# Shaping a minibinder against a flavodoxin family protein

The starting design is a 63-residue helical minibinder that lies against the C-terminal helix and neighboring loops of a flavodoxin family protein from Oscillospiraceae. All structures and outcomes here come from prediction rather than measurement, and real binding may differ.

Target: METLVLNGSPRANGDTVSLVKALGDLLPGKLTVINAFSHEIAPCTDCRYCWKHPGCAKQDGWVEVDRALRTCDGVVLASPIYFSELTGPLLSVLSRLQQYYCARVFRGEESPFPRRKGGLLLVGGGDGRPQRARETAETLLHQMGCQDIFPAIVCHNTNRFPALSEPGVREQLQALADFLQGE

Starting design: SKLFEKFTKEEKIAYGFLLAYGYNPNLSPKEVRKRYAALMKNPYYRKKYGKYVKKVKDKILAS

Predicted structure:
């Protein structure tokens, strides 16, 4: 089994990454983690190359993401919540999904992504509402071929408490791992 | 939890759904049913997992 994680956290050892590591310990096979703050992936610049030609004109770190998206069995978005939303760098990286939308709309191509399962890990420093970030993430997961999405795992108040100390979080991670492995 | 460890894979997934909808072991039966009802309003989850969610909810309420 191969799982792709797109990580929107800037902190290498923070709460978001701790959830990703705990999930990875429950999953068999290859775990590929793409870190939005440390990758050389430019945002989409609306050049419209993909309106007329296969692929994207930008040849950067998205090549690795594209390769993983074509082959992985599951996709997980993991992010802290910044102002009720996913982090800016994660949104910037995922703007590169535009090429697949444009391939469908302007060139009549089918999605290159297999039907698969998705997951979502959200971390709030306070008690803010996750709804906007969840809805954005679910839209992006759908664009990546995830039609079956596990309910968001949301950790609250991580300014005061580690995300992994939240009651029920470890059972939710196990349930997500089981969901990703299911048919 | 001892109950969770005895669940089938599908029941573990369903338990995870209930947790994501706000279930915890300290909820009253009324509060458990409220979380179950909220989850079952999602037609996608109800269609694919509804029988397992109901089974797990019943096991929780019986314990």
């Amino acid at each position: 089994m191969e799982t792709l994680v797109l990580n929107g956290s800037p902190r290498a050892n923070g709460d978001t990454v701790s959830l990703v590591k705990a999930l990875g310990d429950l999953l068999p096979g290859k775990l590929t983690v793409i870190n939005a703050f440390s990758h050389e992936i430019a945002p989409c610049t609306d050049c419209r190359y993909c309106w007329k030609h296969p692929g994207c004109a930008k040849q950067d770190g998205w090549v690795e993401v594209d390769r993983a998206l074509r082959t992985c069995d599951g996709v997980v978005l993991a992010s802290p919540i910044y102002f009720s939303e996913l982090t800016g760098p994660l949104l910037s990286v995922l703007s590169r999904l535009q090429q697949y939308y444009c391939a469908r709309v302007f060139r009549g191509e089918e999605s290159p992504f297999p039907r698969r399962k998705g997951g979502l890990l959200l971390v709030g420093g306070g008690d803010g509402r996750p709804q906007r970030a969840r809805e954005t993430a679910e839209t992006l997961l759908h664009q990546m071929g995830c039609q079956d999405i596990f309910p968001a795992i949301v950790c609250h108040n991580t300014n005061r408490f580690p995300a992994l100390s939240e009651p029920g979080v470890r059972e939710q991670l196990q349930a997500l791992a089981d969901f990703l492995q299911g048919e | 939890s001892k109950l969770f460890e005895k669940f089938t894979k599908e029941e573990k997934i369903a338990y995870g759904f209930l947790l994501a909808y706000g279930y915890n072991p300290n909820l009253s039966p009324k509060e458990v049913r409220k979380r179950y009802a909220a989850l079952m309003k999602n037609p996608y989850y109800r269609k694919k997992y509804g029988k397992y969610v109901k089974k797990v909810k019943d096991k929780i309420l019986a314990s």

Binder helix 2 supplies most contacts, reaching from the target's helix to its F150 and P151. Helix 1 rests on the same target helix, while helix 4 meets the loop around target D148. Throughout, residues numbered above 100 are the target's and all others are the binder's. Each mutant is built on, and compared with, the baseline: the best design so far.

## Binder helices 2 and 4

What does S1H+G16W+K48W do? S1 grazes target E171, G16 in helix 2 lies close to F150, Q172 and A175, and K48 forms a salt bridge with D148. Predicted binding is much weaker, with no reliable placement of the binder. Tryptophan may crowd the space over G16, and the salt bridge cannot survive, but neither effect is tested alone.

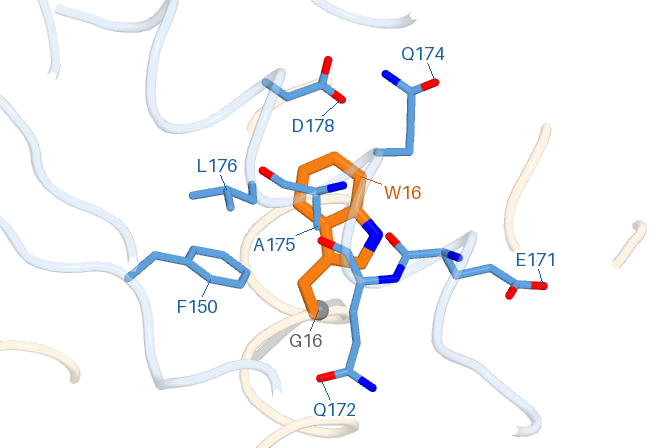
G16W overlaid on the earlier pose near target F150, Q172 and A175, with the old side chain gray, the new one orange and target residues blue. Here and below, any dashes link polar atoms that lie close in one sampled model; only those that persist from model to model count as bonds in the text.

How does I13E+L19E+Y49F fare? I13 rests on target D178 and F179, L19 on G168, E171 and Q172, and Y49 on F179. The set is predicted to be very harmful, leaving the binding mode uncertain. Both glutamates replace hydrophobic side chains beside target acids, so repulsion is a plausible cause.

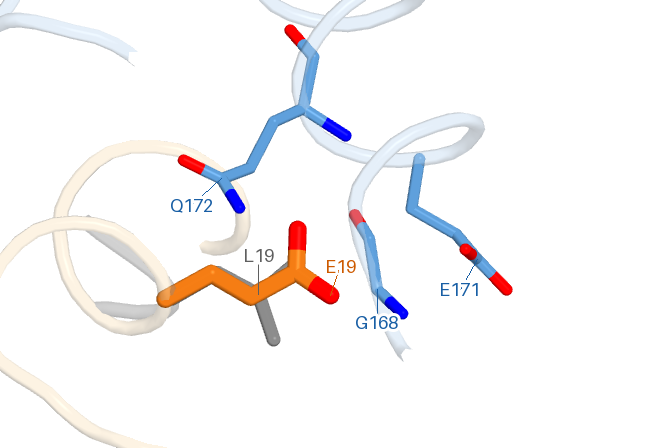
L19E overlaid on the earlier pose, with target G168, E171 and Q172.

What about Y44A+K48L in helix 4? Y44 hydrogen-bonds to target D148 and leans on it, while K48 pairs with its charge. Predicted binding is far weaker, and no dependable pose emerges. Neither new side chain can offer that aspartate a polar partner, which probably matters.

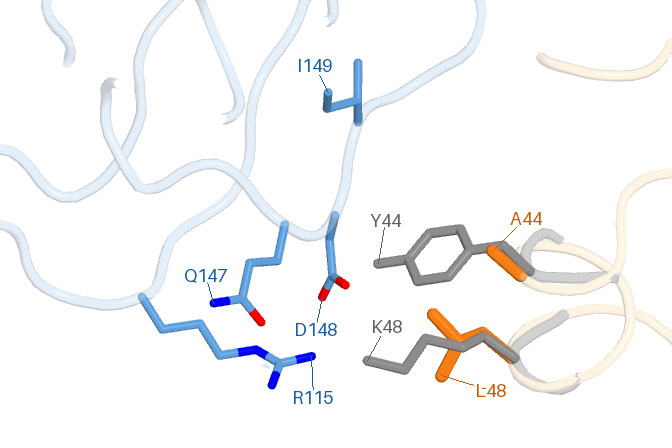
Y44A+K48L overlaid on the earlier pose, with target R115, Q147, D148 and I149.

## The target's C-terminal end

What follows from E10K+K12R+K34R? In helix 2, E10 has no lasting target contact and K12 only brushes A175 and D178; K34 in helix 3 makes no regular contact. Predicted binding is stronger, and this mutant becomes the baseline. K10 forms a salt bridge with target E183 and R12 with D178, while R34 stays out of contact. K48 also no longer sits near the like-charged target R115. Better charge matching is the likely explanation, though no single edit can be credited.

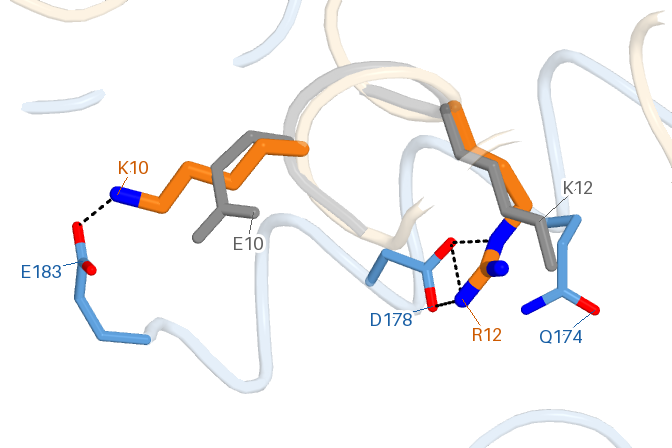
E10K and K12R with target Q174, D178 and E183.

How does K9Q+G16M compare? K9 lies against target D178 and hydrogen-bonds to the backbone of G182, while G16 sits close to A175. This pair is predicted to be very harmful, and the binder finds no convincing position. Glutamine removes a positive charge beside an acid, and methionine may need more room than position 16 offers.

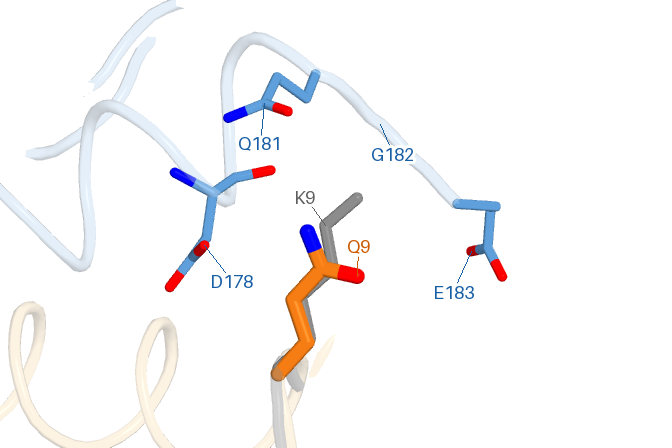
K9Q overlaid on the earlier pose, with target D178, Q181, G182 and E183.

What happens with K10Q+R12I+L19Y? K10 and R12 hold the salt bridges to target E183 and D178, and L19 touches G168, E171 and Q172. Predicted binding is much weaker, without a trustworthy pose. Losing both charge pairs could explain this, as could a poor fit for tyrosine.

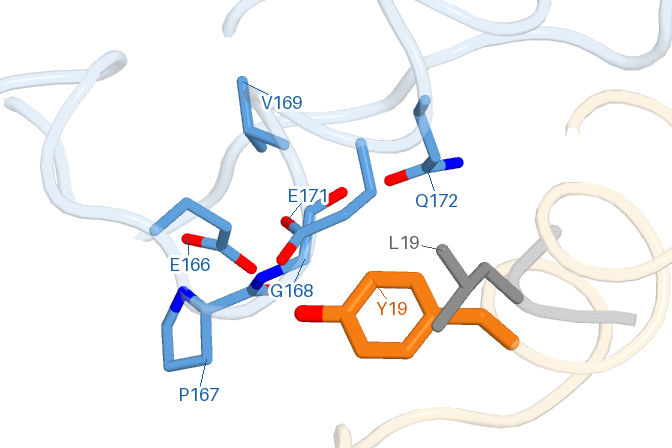
L19Y overlaid on the earlier pose, with target residues including G168, E171 and Q172.

## Around target P151 and E171

What is the effect of A20G+Y45F? A20 and Y45 both rest on target P151, and Y45 hydrogen-bonds to the backbone of I149. The edits are predicted to be strongly harmful. The binder adopts another pose, with G20 grazing target V154 and F45 against F150 and P151. The missing methyl and hydroxyl may have helped fix its position, and glycine also tends to loosen helices.

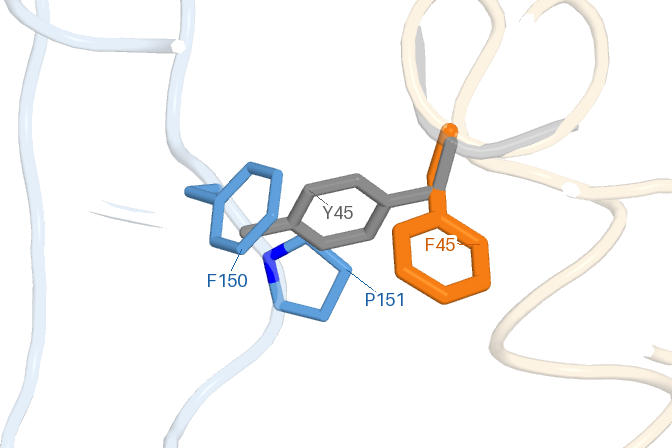
Y45F with target F150 and P151, the old binder overlaid on the new pose.

Where does S1G+L19R+Y49K lead? The backbone of S1 hydrogen-bonds to target E171, L19 lies against E171 and Q172, and Y49 covers F179. Predicted binding is far weaker, and the pose is unresolved. Even near an acid, a long charged side chain may replace leucine poorly, and lysine lacks a ring to set against F179.

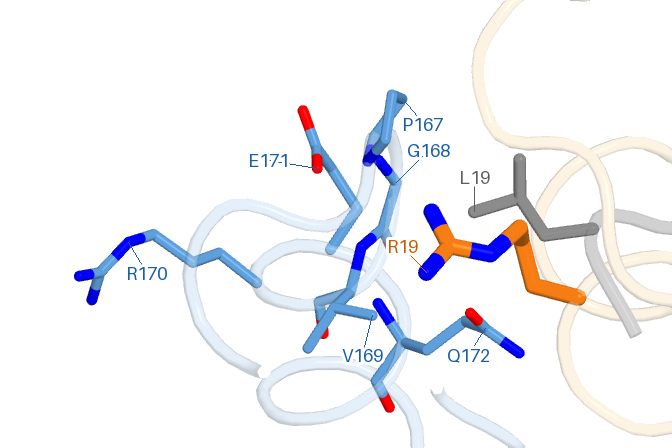
L19R overlaid on the earlier pose, with target residues including G168, E171 and Q172.

How does F4M+K10R+F17H turn out? F4 in helix 1 touches target E171 and Q174, K10 pairs with E183, and F17 spans F150, P151 and F179. The combination is predicted to be very harmful. M4 and R10 keep their predecessors' partners and S1 settles against E171, but H17 no longer reaches F179. Y45 also loses P151, and Y49 loses F179. The smaller, more polar histidine may loosen this hydrophobic cluster, although it is not tested alone.

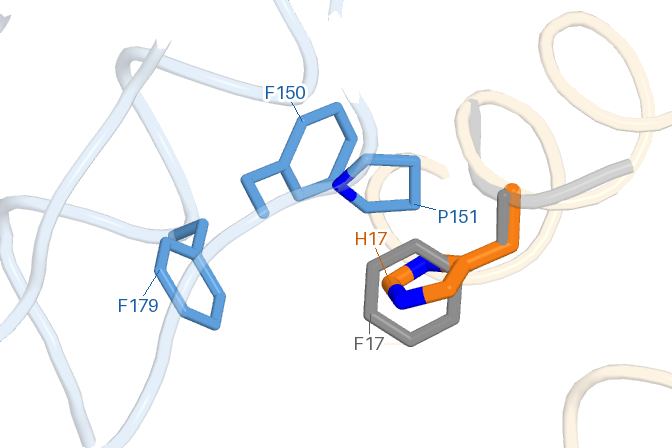
F17H with target F150, P151 and F179.

What comes of K9R+L19Y? K9 contacts target D178 and the G182 backbone, while L19 sits on G168, E171 and Q172. Predicted binding is much weaker. In a different pose, R9 only skims target Q174 and Y19 lies on E166 and P167. Keeping the charge at position 9 is not enough here, perhaps because one or both larger side chains fit the original site poorly.

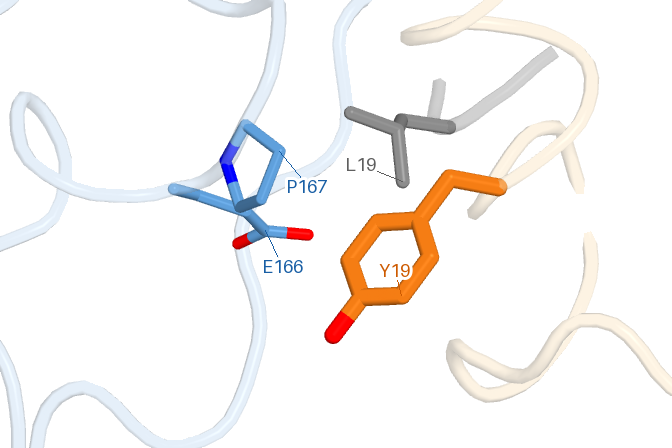
L19Y with target E166 and P167, the old binder overlaid on the new pose.

And F4M+R12I+G16V? F4 rests on target E171 and Q174, R12 pairs with D178, and G16 lies near F150, Q172 and A175. These edits are predicted to be highly harmful, with no clear binding mode. Isoleucine cannot form the salt bridge, and even valine may be too bulky at position 16.

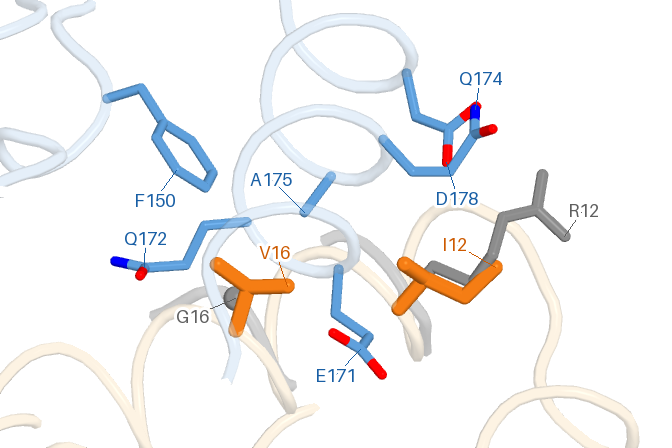
G16V and R12I overlaid on the earlier pose, with target residues including F150, A175 and D178.

## The rim of the interface

What does A14M+L27M change? Neither A14 in helix 2 nor L27 in the following loop has a lasting target contact. The pair is predicted to be helpful and is carried into the baseline. The methionines make no steady contact either, yet Y23 now meets target H156, P25 meets P167, and K48 lies against D148, while Y15 leaves E171. The edits may adjust the binder's own packing, but their contacts do not explain the gain.

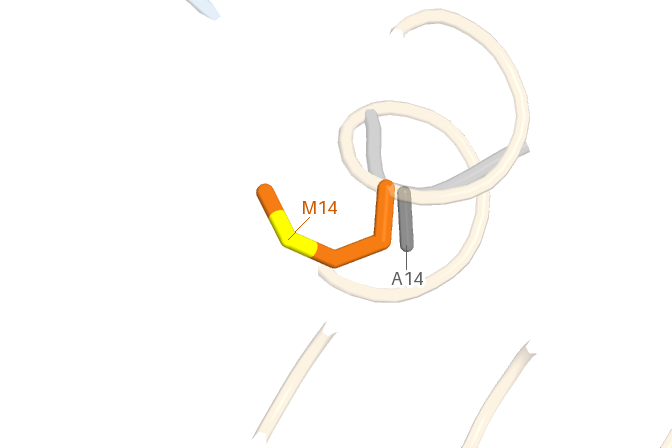
A14M, with no target residue near enough to be drawn.

How does F4P+L19I perform? F4 lies on target E171 and Q174, and L19 on E171 and Q172. Predicted binding is far weaker. P4 has no steady contact and I19 keeps only Q172. Y23 gains target V154, but the K9 hydrogen bond, the R12 salt bridge and the contact of Y45 with P151 disappear. Proline may disturb helix 1, while isoleucine branches differently from leucine.

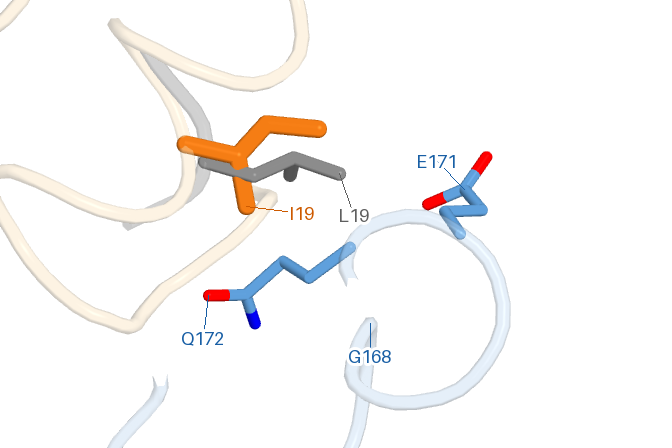
L19I with target G168, E171 and Q172.

What results from F4Q+G16F? F4 covers target E171 and Q174, while G16 just brushes F150 and A175. This mutant is predicted to bind much more weakly. Q4 loses contact, and F16 presses on target F150, E171, Q172 and A175 as the binder shifts. I13 gains F150, but K9 loses its hydrogen bond, L19 leaves Q172 and Y21 leaves P151. The new ring may make its contacts at the expense of its neighbors' fit.

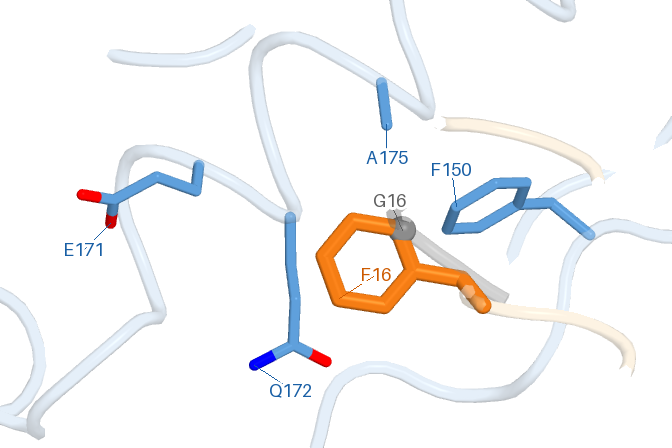
G16F with target F150, E171, Q172 and A175.

What does F4N+P25M bring? F4 sits against target E171 and Q174, and P25 in the loop touches P167. The pair is predicted to be very harmful, and no placement is reliable. Asparagine lacks the broad face of a ring, and methionine may leave the loop less constrained.

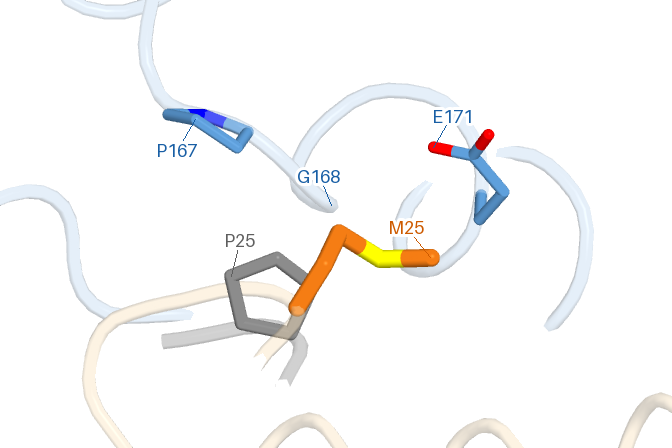
P25M overlaid on the earlier pose, with target P167, G168 and E171.

## What this target wants

The best design carries E10K+K12R+A14M+L27M+K34R. Its predicted binding is much stronger than that of the start, with a confidently modelled interface.

Final design: SKLFEKFTKKERIMYGFLLAYGYNPNMSPKEVRRRYAALMKNPYYRKKYGKYVKKVKDKILAS

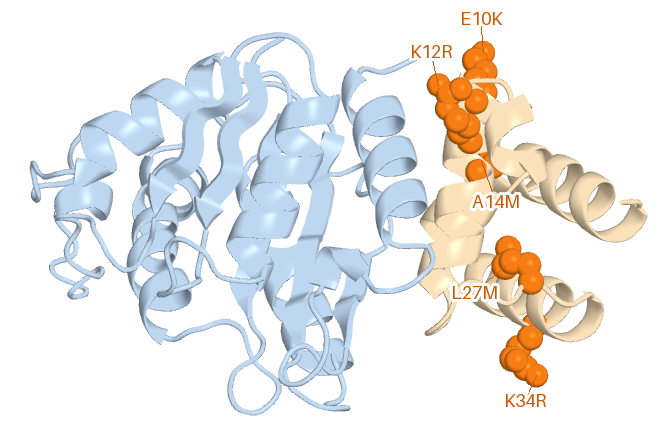
The final complex, with the target pale blue, the binder pale orange and side chains changed from the start as orange spheres.

The predictions favor hydrophobic cover for target F150, P151 and F179, supplied by I13, F17, A20, Y21, Y45 and Y49. They also favor F4 and L19 against the target helix near E171, with Y23 and P25 reaching H156 and P167 at the rim.

Around this core, they favor positive side chains near target acids: K9 and R12 at D178, and K48 at D148. Lysine is also retained at position 10, though its E183 bridge is not among the final contacts. Tyrosine suits helix 4, where Y45 hydrogen-bonds to the target's I149 backbone and Y49 to D148, with Y44 alongside.

The predictions argue against adding bulk at G16, replacing F4 or L19, placing acids opposite the target's acids, and stripping polar partners from D148 or D178. Because every mutant combines edits, these preferences remain inferences about individual positions.